Biochemist: The target is the common gamma subunit of pyruvate/ketoisovalerate oxidoreductases: MREIRFHGRGGQGAVTAAQILADAVFREGKYSQAFPFFGAERRGAPVMAFARIDDRPIRVRSHVYEPDYVVVLDPTLLEVVKVTEGMREGGILIVNTERNPEDIACETCSKVATVDATTIALDILGVPITNTAILGAFAKATGEVKIETVLDSIRRMSPAKPEENARAAERAYSETKVLEV

The starting binder is a nanobody: EVQLVESGGGLVQPGGSLRLSCAASGFTFSDYWMYWVRQAPGKGLEWVATINQDGSTTYYVDSVKGRFTISRDNAKKSLYLQMNSLRAEDTAVYYCARGTIFNFGPGEPIPDFDYRGQGTLVTVSS

The predicted pose of the binder on its target:
């Protein structure tokens, strides 16, 4: 089983990113799960979403306390949230940032990946909404899903600008910088 | 108090159509994934269709694809199932259900809901 935790702010689409990932995994013939943090949320506040991937039925319903993969949609969260909290040894950290992966601390990681998904989203979508683009970085860093499957899921699940959202994720896939630790 | 109330079931001939409705109350309807599930006489629950929070994404069991359409109206707090080209094997009690966990198995969604309604009977018979 692989467990994923998404960190974002209210309105940034963390749960939508988890749902698109779960759809892509399902299209590749595996079991998947996606859900928001169960609790009160406020617009602009730190929020979480979760996903699970397995070759077997997923019966766990709890929040993800010990993620294998952590995805950070908003780089400002690095200063206010311990995004690596509980992260498993050998995990992968994926961050939307213009910083290089060498500049991102993760003691338990086997890989750190960065992409400037905000600039990609501004260039392609005209808005700084990064939840689709960051999935391209996820695919490159983890290899859990094929980029082609992710792009198809993005096209199905994006109510506005489906081709532009897919292009943003494809560009993020190509531009993601990965540090192997 | 959470309530889901299904309506629109009845007797229909093969090839006919019905539209099921589900009225939701006691929760923020737009926060939830919604499901239609059914139970044929003497059988277990079968997942039929799923729709996400804003209605942008839908999923169907293979046996109903192209015949059934799930939809929602968040302003009216209502879920719908348009059933066309009905067959005898569609005879079941149909339930409206809600959930926040989105589960998939290989090739299909796995329903994961925390509340379901009382159901509405659909009978497809000559």

With both chains numbered sequentially, rather than by an antibody scheme, where is the site?

Structural biologist: It spans the target's Y31 to P36 strand, helical residues including Q19, D23, F26 and M157, and loop residues such as F38, R61 and P159. All structures and binding outcomes here are computational estimates, not measurements.

Biochemist: Each design is built on the best so far, the reference, initially the starting nanobody. What does F102H in CDR3 do?

Structural biologist: Predicted binding is reduced. F102 rests against the target's Q19 and A34 and forms a backbone hydrogen bond with A34. Histidine keeps a rigid ring but makes it polar, which may fit poorly here, though the variant cannot be placed reliably.

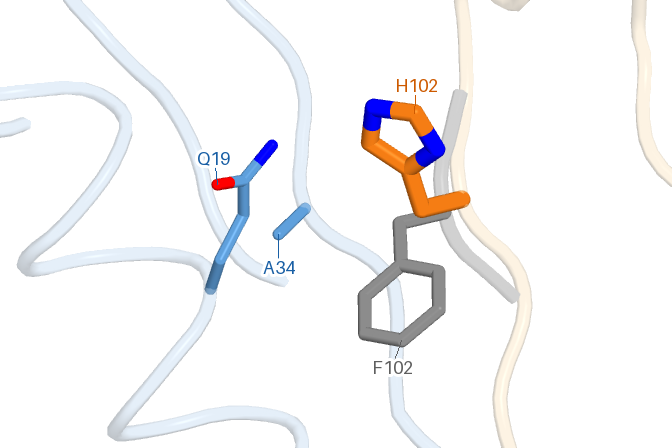
F102H beside target Q19 and A34, with the old side chain gray, the new one orange and target residues blue. Dashes in these pictures mark polar contacts in a single prediction; a bond that most other predictions lack is treated as absent in the text.

Biochemist: And I110P, further along CDR3?

Structural biologist: That design is far inferior by the score. I110 lies against the target's Y31, while the new contacts are uncertain. Proline has less reach and restricts the backbone, so it could both weaken that packing and distort the loop.

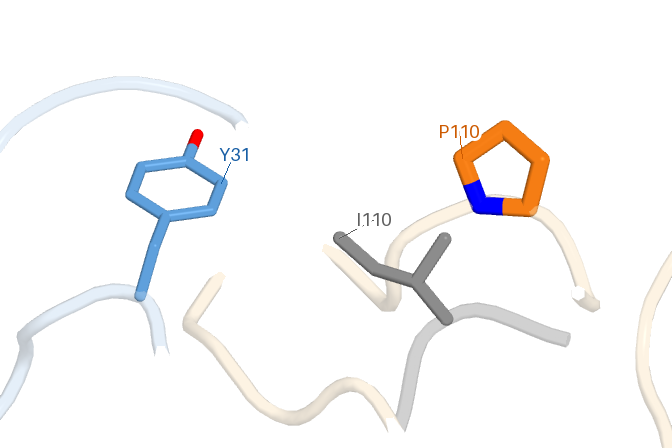
I110P near target Y31, with the variant laid onto the earlier design's pose.

Biochemist: What about I101N in the same loop?

Structural biologist: Predicted binding is greatly reduced. I101 nestles among the target's Q33, F35, F38 and R61. There is no dependable pose for the variant, but a polar amide is probably a poor substitute for hydrocarbon beside those aromatic rings.

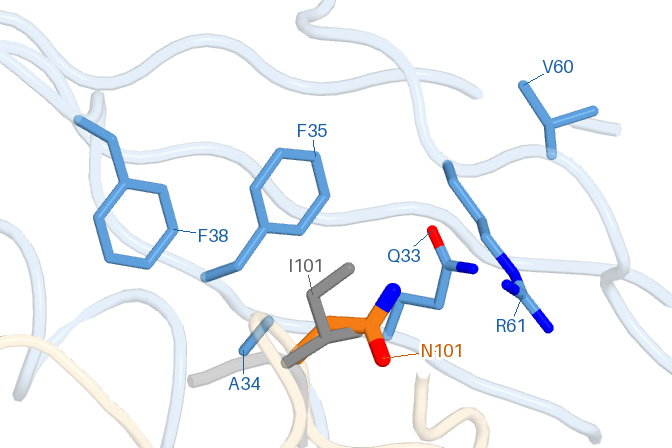
I101N among target Q33, F35, F38 and R61.

Biochemist: Next door, how does T100D fare?

Structural biologist: It is inferior by the score. T100 leans on the target's F38. Where aspartate would sit is unclear, but shielding its charge from water against a nonpolar ring would likely be costly.

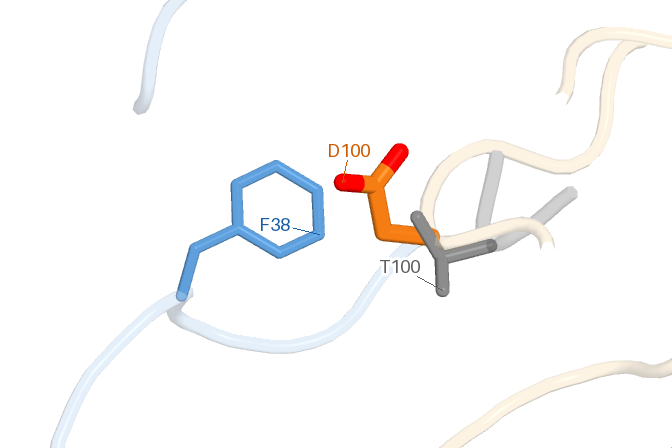
T100D beside target F38.

Biochemist: In CDR2, what comes of pairing Q53V with D54Y?

Structural biologist: The pair reduces predicted binding. Q53 hydrogen-bonds to the target's Q19, and D54 only grazes its P159. Valine's side chain cannot make that bond, and tyrosine adds bulk. Either could matter, since the edits come together and the resulting geometry is uncertain.

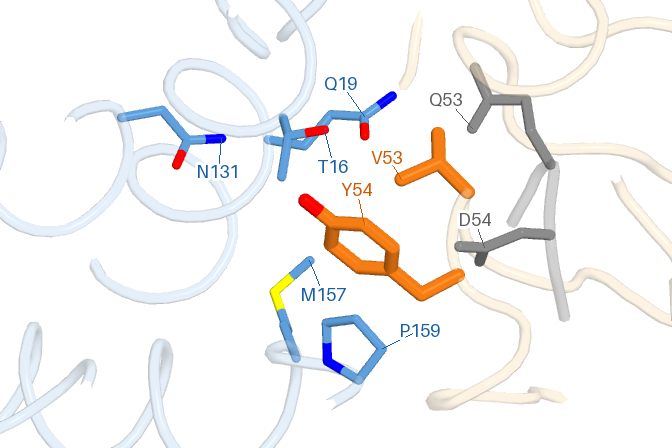
Q53V and D54Y near target Q19, M157 and P159.

Biochemist: Back in CDR3, what happens with F104R?

Structural biologist: By the score, it is far inferior. F104 sets its ring against A22, D23 and F26 on a target helix, while its backbone pairs with target S32. The arginine design has no trustworthy placement, but a flexible, charged chain presumably cannot replace that ring, even with acidic D23 nearby.

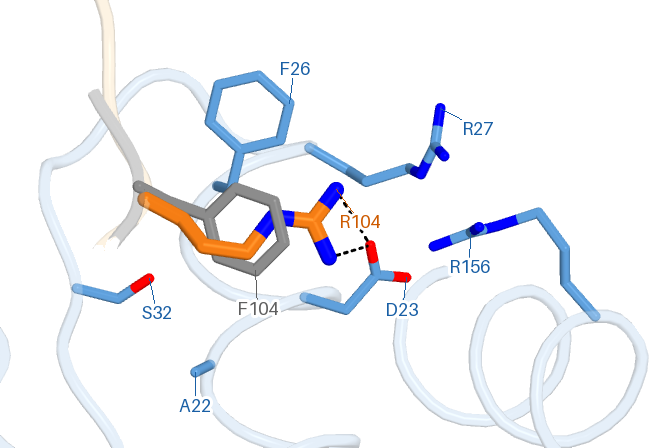
F104R with target A22, D23, F26 and S32.

Biochemist: How does E108G, also in CDR3, compare?

Structural biologist: Predicted binding is greatly improved, and this becomes the reference. Glutamate and glycine alike only brush the target's F26, and the binder's Y59 loses its packing against that residue, so the contacts do not explain the gain. Glycine may allow a more comfortable turn in the loop.

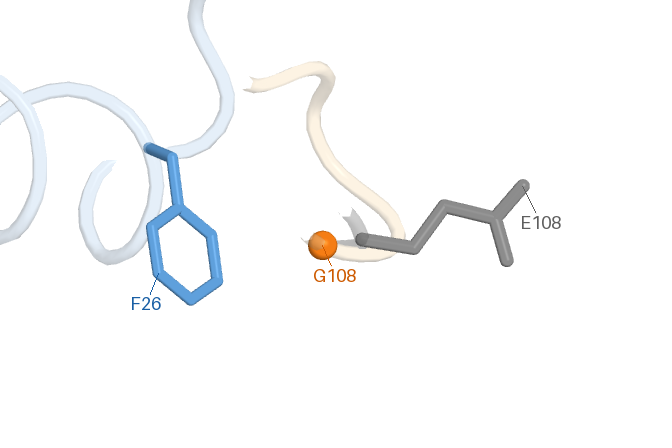
E108G beside target F26.

Biochemist: What about W33I in CDR1 together with F102L in CDR3?

Structural biologist: This design is superior by the score, so both edits join E108G in the reference. W33 presses against the target's Q19, whereas I33 hardly reaches it. L102 keeps the Q19 contact and the backbone bond to target A34, but gives up packing against A34. Smaller side chains may ease crowding around Q19, though neither edit can be credited alone.

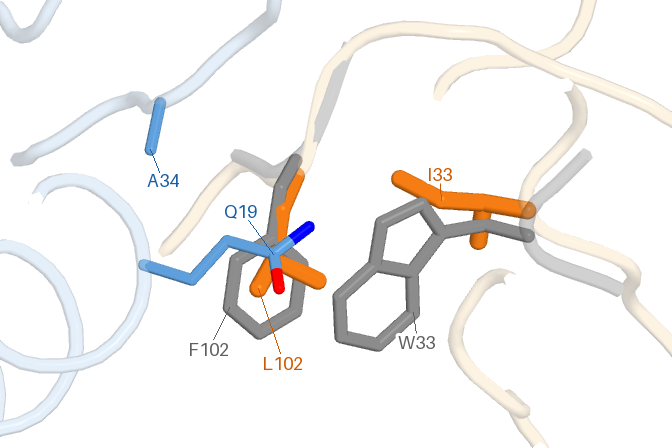
W33I and F102L around target Q19 and A34.

Biochemist: From there, what does L102M do?

Structural biologist: Predicted binding is essentially unchanged, and leucine stays. Methionine, similarly hydrophobic but more flexible, preserves both the packing against target Q19 and the backbone bond to A34.

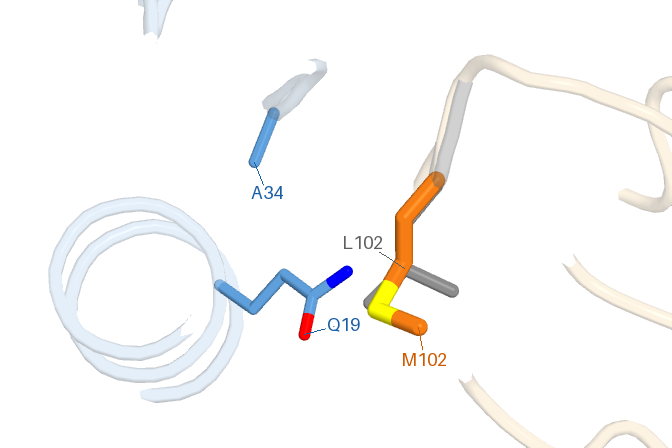
L102M beside target Q19 and A34.

Biochemist: And G108I?

Structural biologist: It is far inferior to the reference by the score. Isoleucine, like glycine, only skims the target's F26. Nearby, however, binder P106 loses contact with target K30, and binder I110 with target Y31. Since glutamate also fares poorly here, this position seems to influence how the loop sits, with glycine's small size or flexibility an advantage.

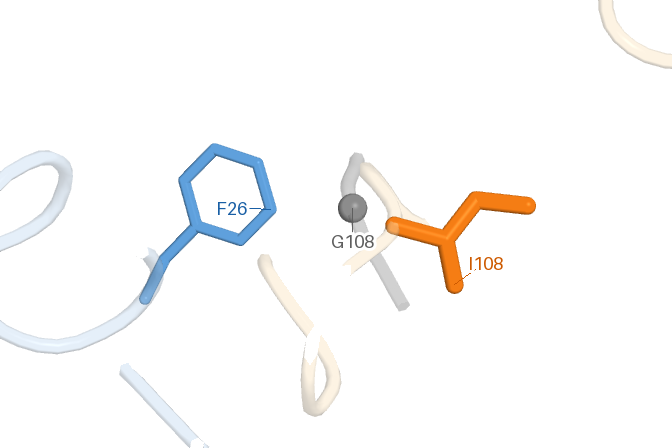
G108I beside target F26.

Biochemist: How does L102N come out?

Structural biologist: About level by the score, so the reference stands. Asparagine trades packing against target Q19 for packing against A34 and retains the backbone bond. Elsewhere, binder Y59 regains target F26, while binder F104 loses target D23. A polar side chain appears acceptable here.

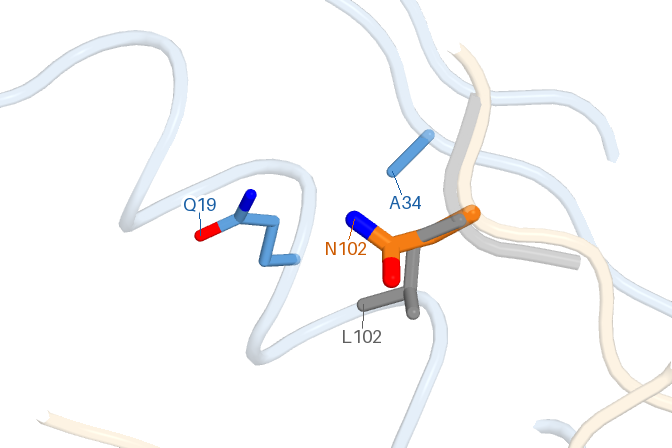
L102N beside target Q19 and A34.

Biochemist: What if the side chain goes altogether, with L102G?

Structural biologist: Predicted binding is again about the same, and leucine remains. The packing against target Q19 disappears, but the backbone bond to A34 persists. Binder Y59 regains target F26, while binder N103 loses its hydrogen bond to target Q33 and F104 its contact with target D23. Position 102 seems to contribute mainly through its backbone. That leaves the histidine result unexplained, although that design still has W33 and E108.

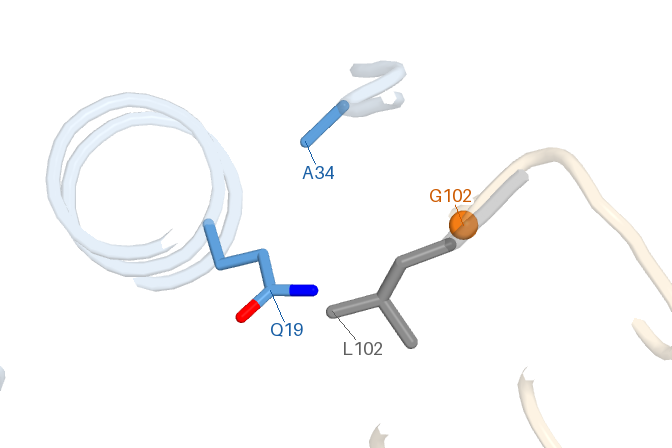
L102G beside target Q19 and A34.

Biochemist: Over in CDR2, what is the effect of N52L?

Structural biologist: It improves predicted binding and is carried into the reference. Asparagine makes only glancing contact with the target's Q19, and leucine lightly touches both Q19 and M157. A nonpolar side chain may suit the neighboring methionine, but such faint contacts are thin evidence.

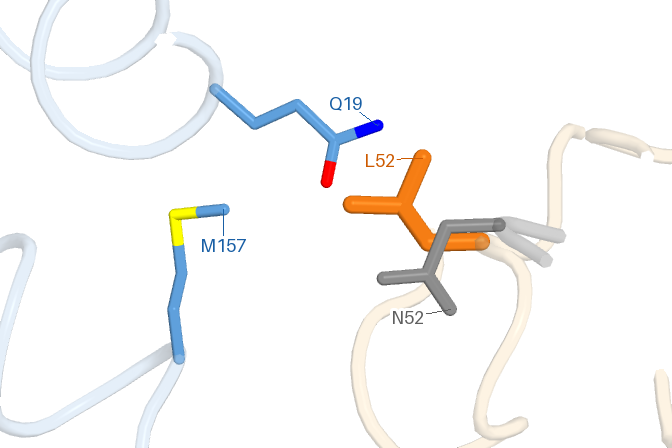
N52L near target Q19 and M157.

Biochemist: And S56W, in that loop too?

Structural biologist: The score shows little difference, so serine is kept. S56 sits against the target's P159. Tryptophan retains that contact, reaches M157 and hydrogen-bonds to the backbone of target R156. Perhaps the cost of accommodating the large ring offsets those additions.

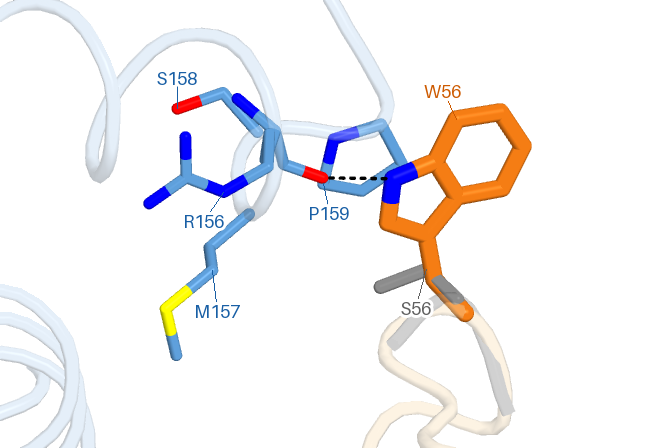
S56W with target R156, M157, S158 and P159.

Biochemist: What does L52Q combined with S56I give?

Structural biologist: Reduced predicted binding, so neither edit is kept. Q52 remains at the fringe of the target's Q19 and M157, as leucine is, and I56 meets P159 as serine does. The contacts offer no explanation. A nonpolar preference at 52 would fit both asparagine and glutamine, but S56I could also be responsible.

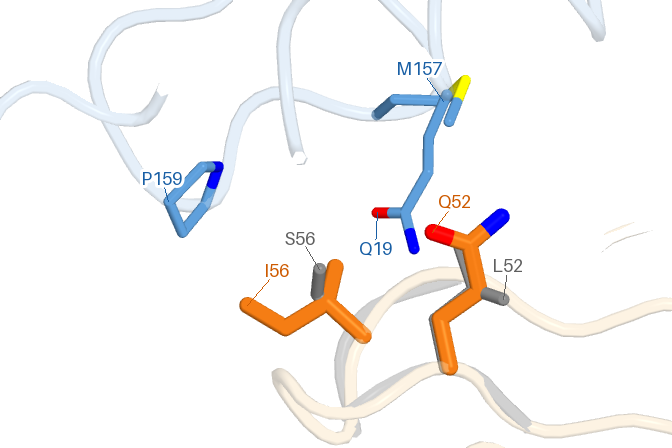
L52Q and S56I near target Q19, M157 and P159.

Biochemist: Which design ranks highest overall?

Structural biologist: The one carrying W33I, N52L, F102L and E108G. It is far superior to the start by the score, and its interface is confidently predicted. Its sequence is: EVQLVESGGGLVQPGGSLRLSCAASGFTFSDYIMYWVRQAPGKGLEWVATILQDGSTTYYVDSVKGRFTISRDNAKKSLYLQMNSLRAEDTAVYYCARGTILNFGPGGPIPDFDYRGQGTLVTVSS

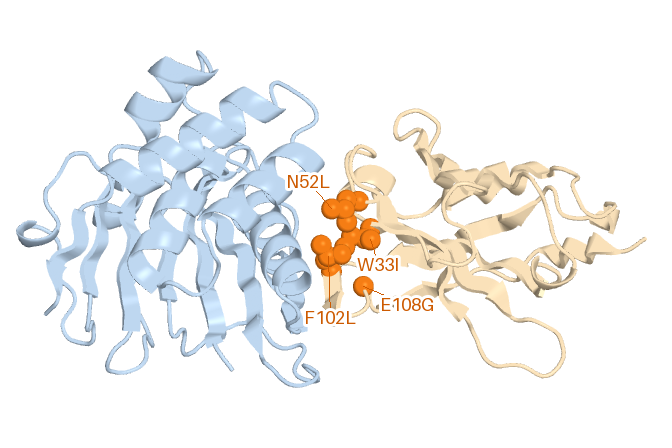
The whole final complex, with the target pale blue, the binder pale orange and side chains that differ from the start as orange spheres.

Biochemist: So what does this target want from a binder?

Structural biologist: The predictions favor a CDR3 that pairs its backbone with the target strand, through positions 102 and 104, and surrounds that pairing with hydrophobic contacts. That means I101 against target F35 and F38, F104 against the helix, and P106 and I110 against target Y31, with an uncharged T100 beside F38. They also favor glycine at 108, leucine at 52, and I33 with L102 over the aromatic pair. In that setting, 102 tolerates methionine, asparagine or glycine, and tryptophan at 56 brings no clear gain.

Polar links complete the modelled interface: binder Q53, Y59 and N103 hydrogen-bond to target Q19, D23 and Q33 respectively, and binder D112 forms a salt bridge with target R61, though no edit isolates their value. The predictions argue against aspartate at 100, asparagine at 101, arginine at 104, proline at 110, glutamate or isoleucine at 108, and histidine at 102 in the starting background, as well as the pairs Q53V with D54Y and L52Q with S56I.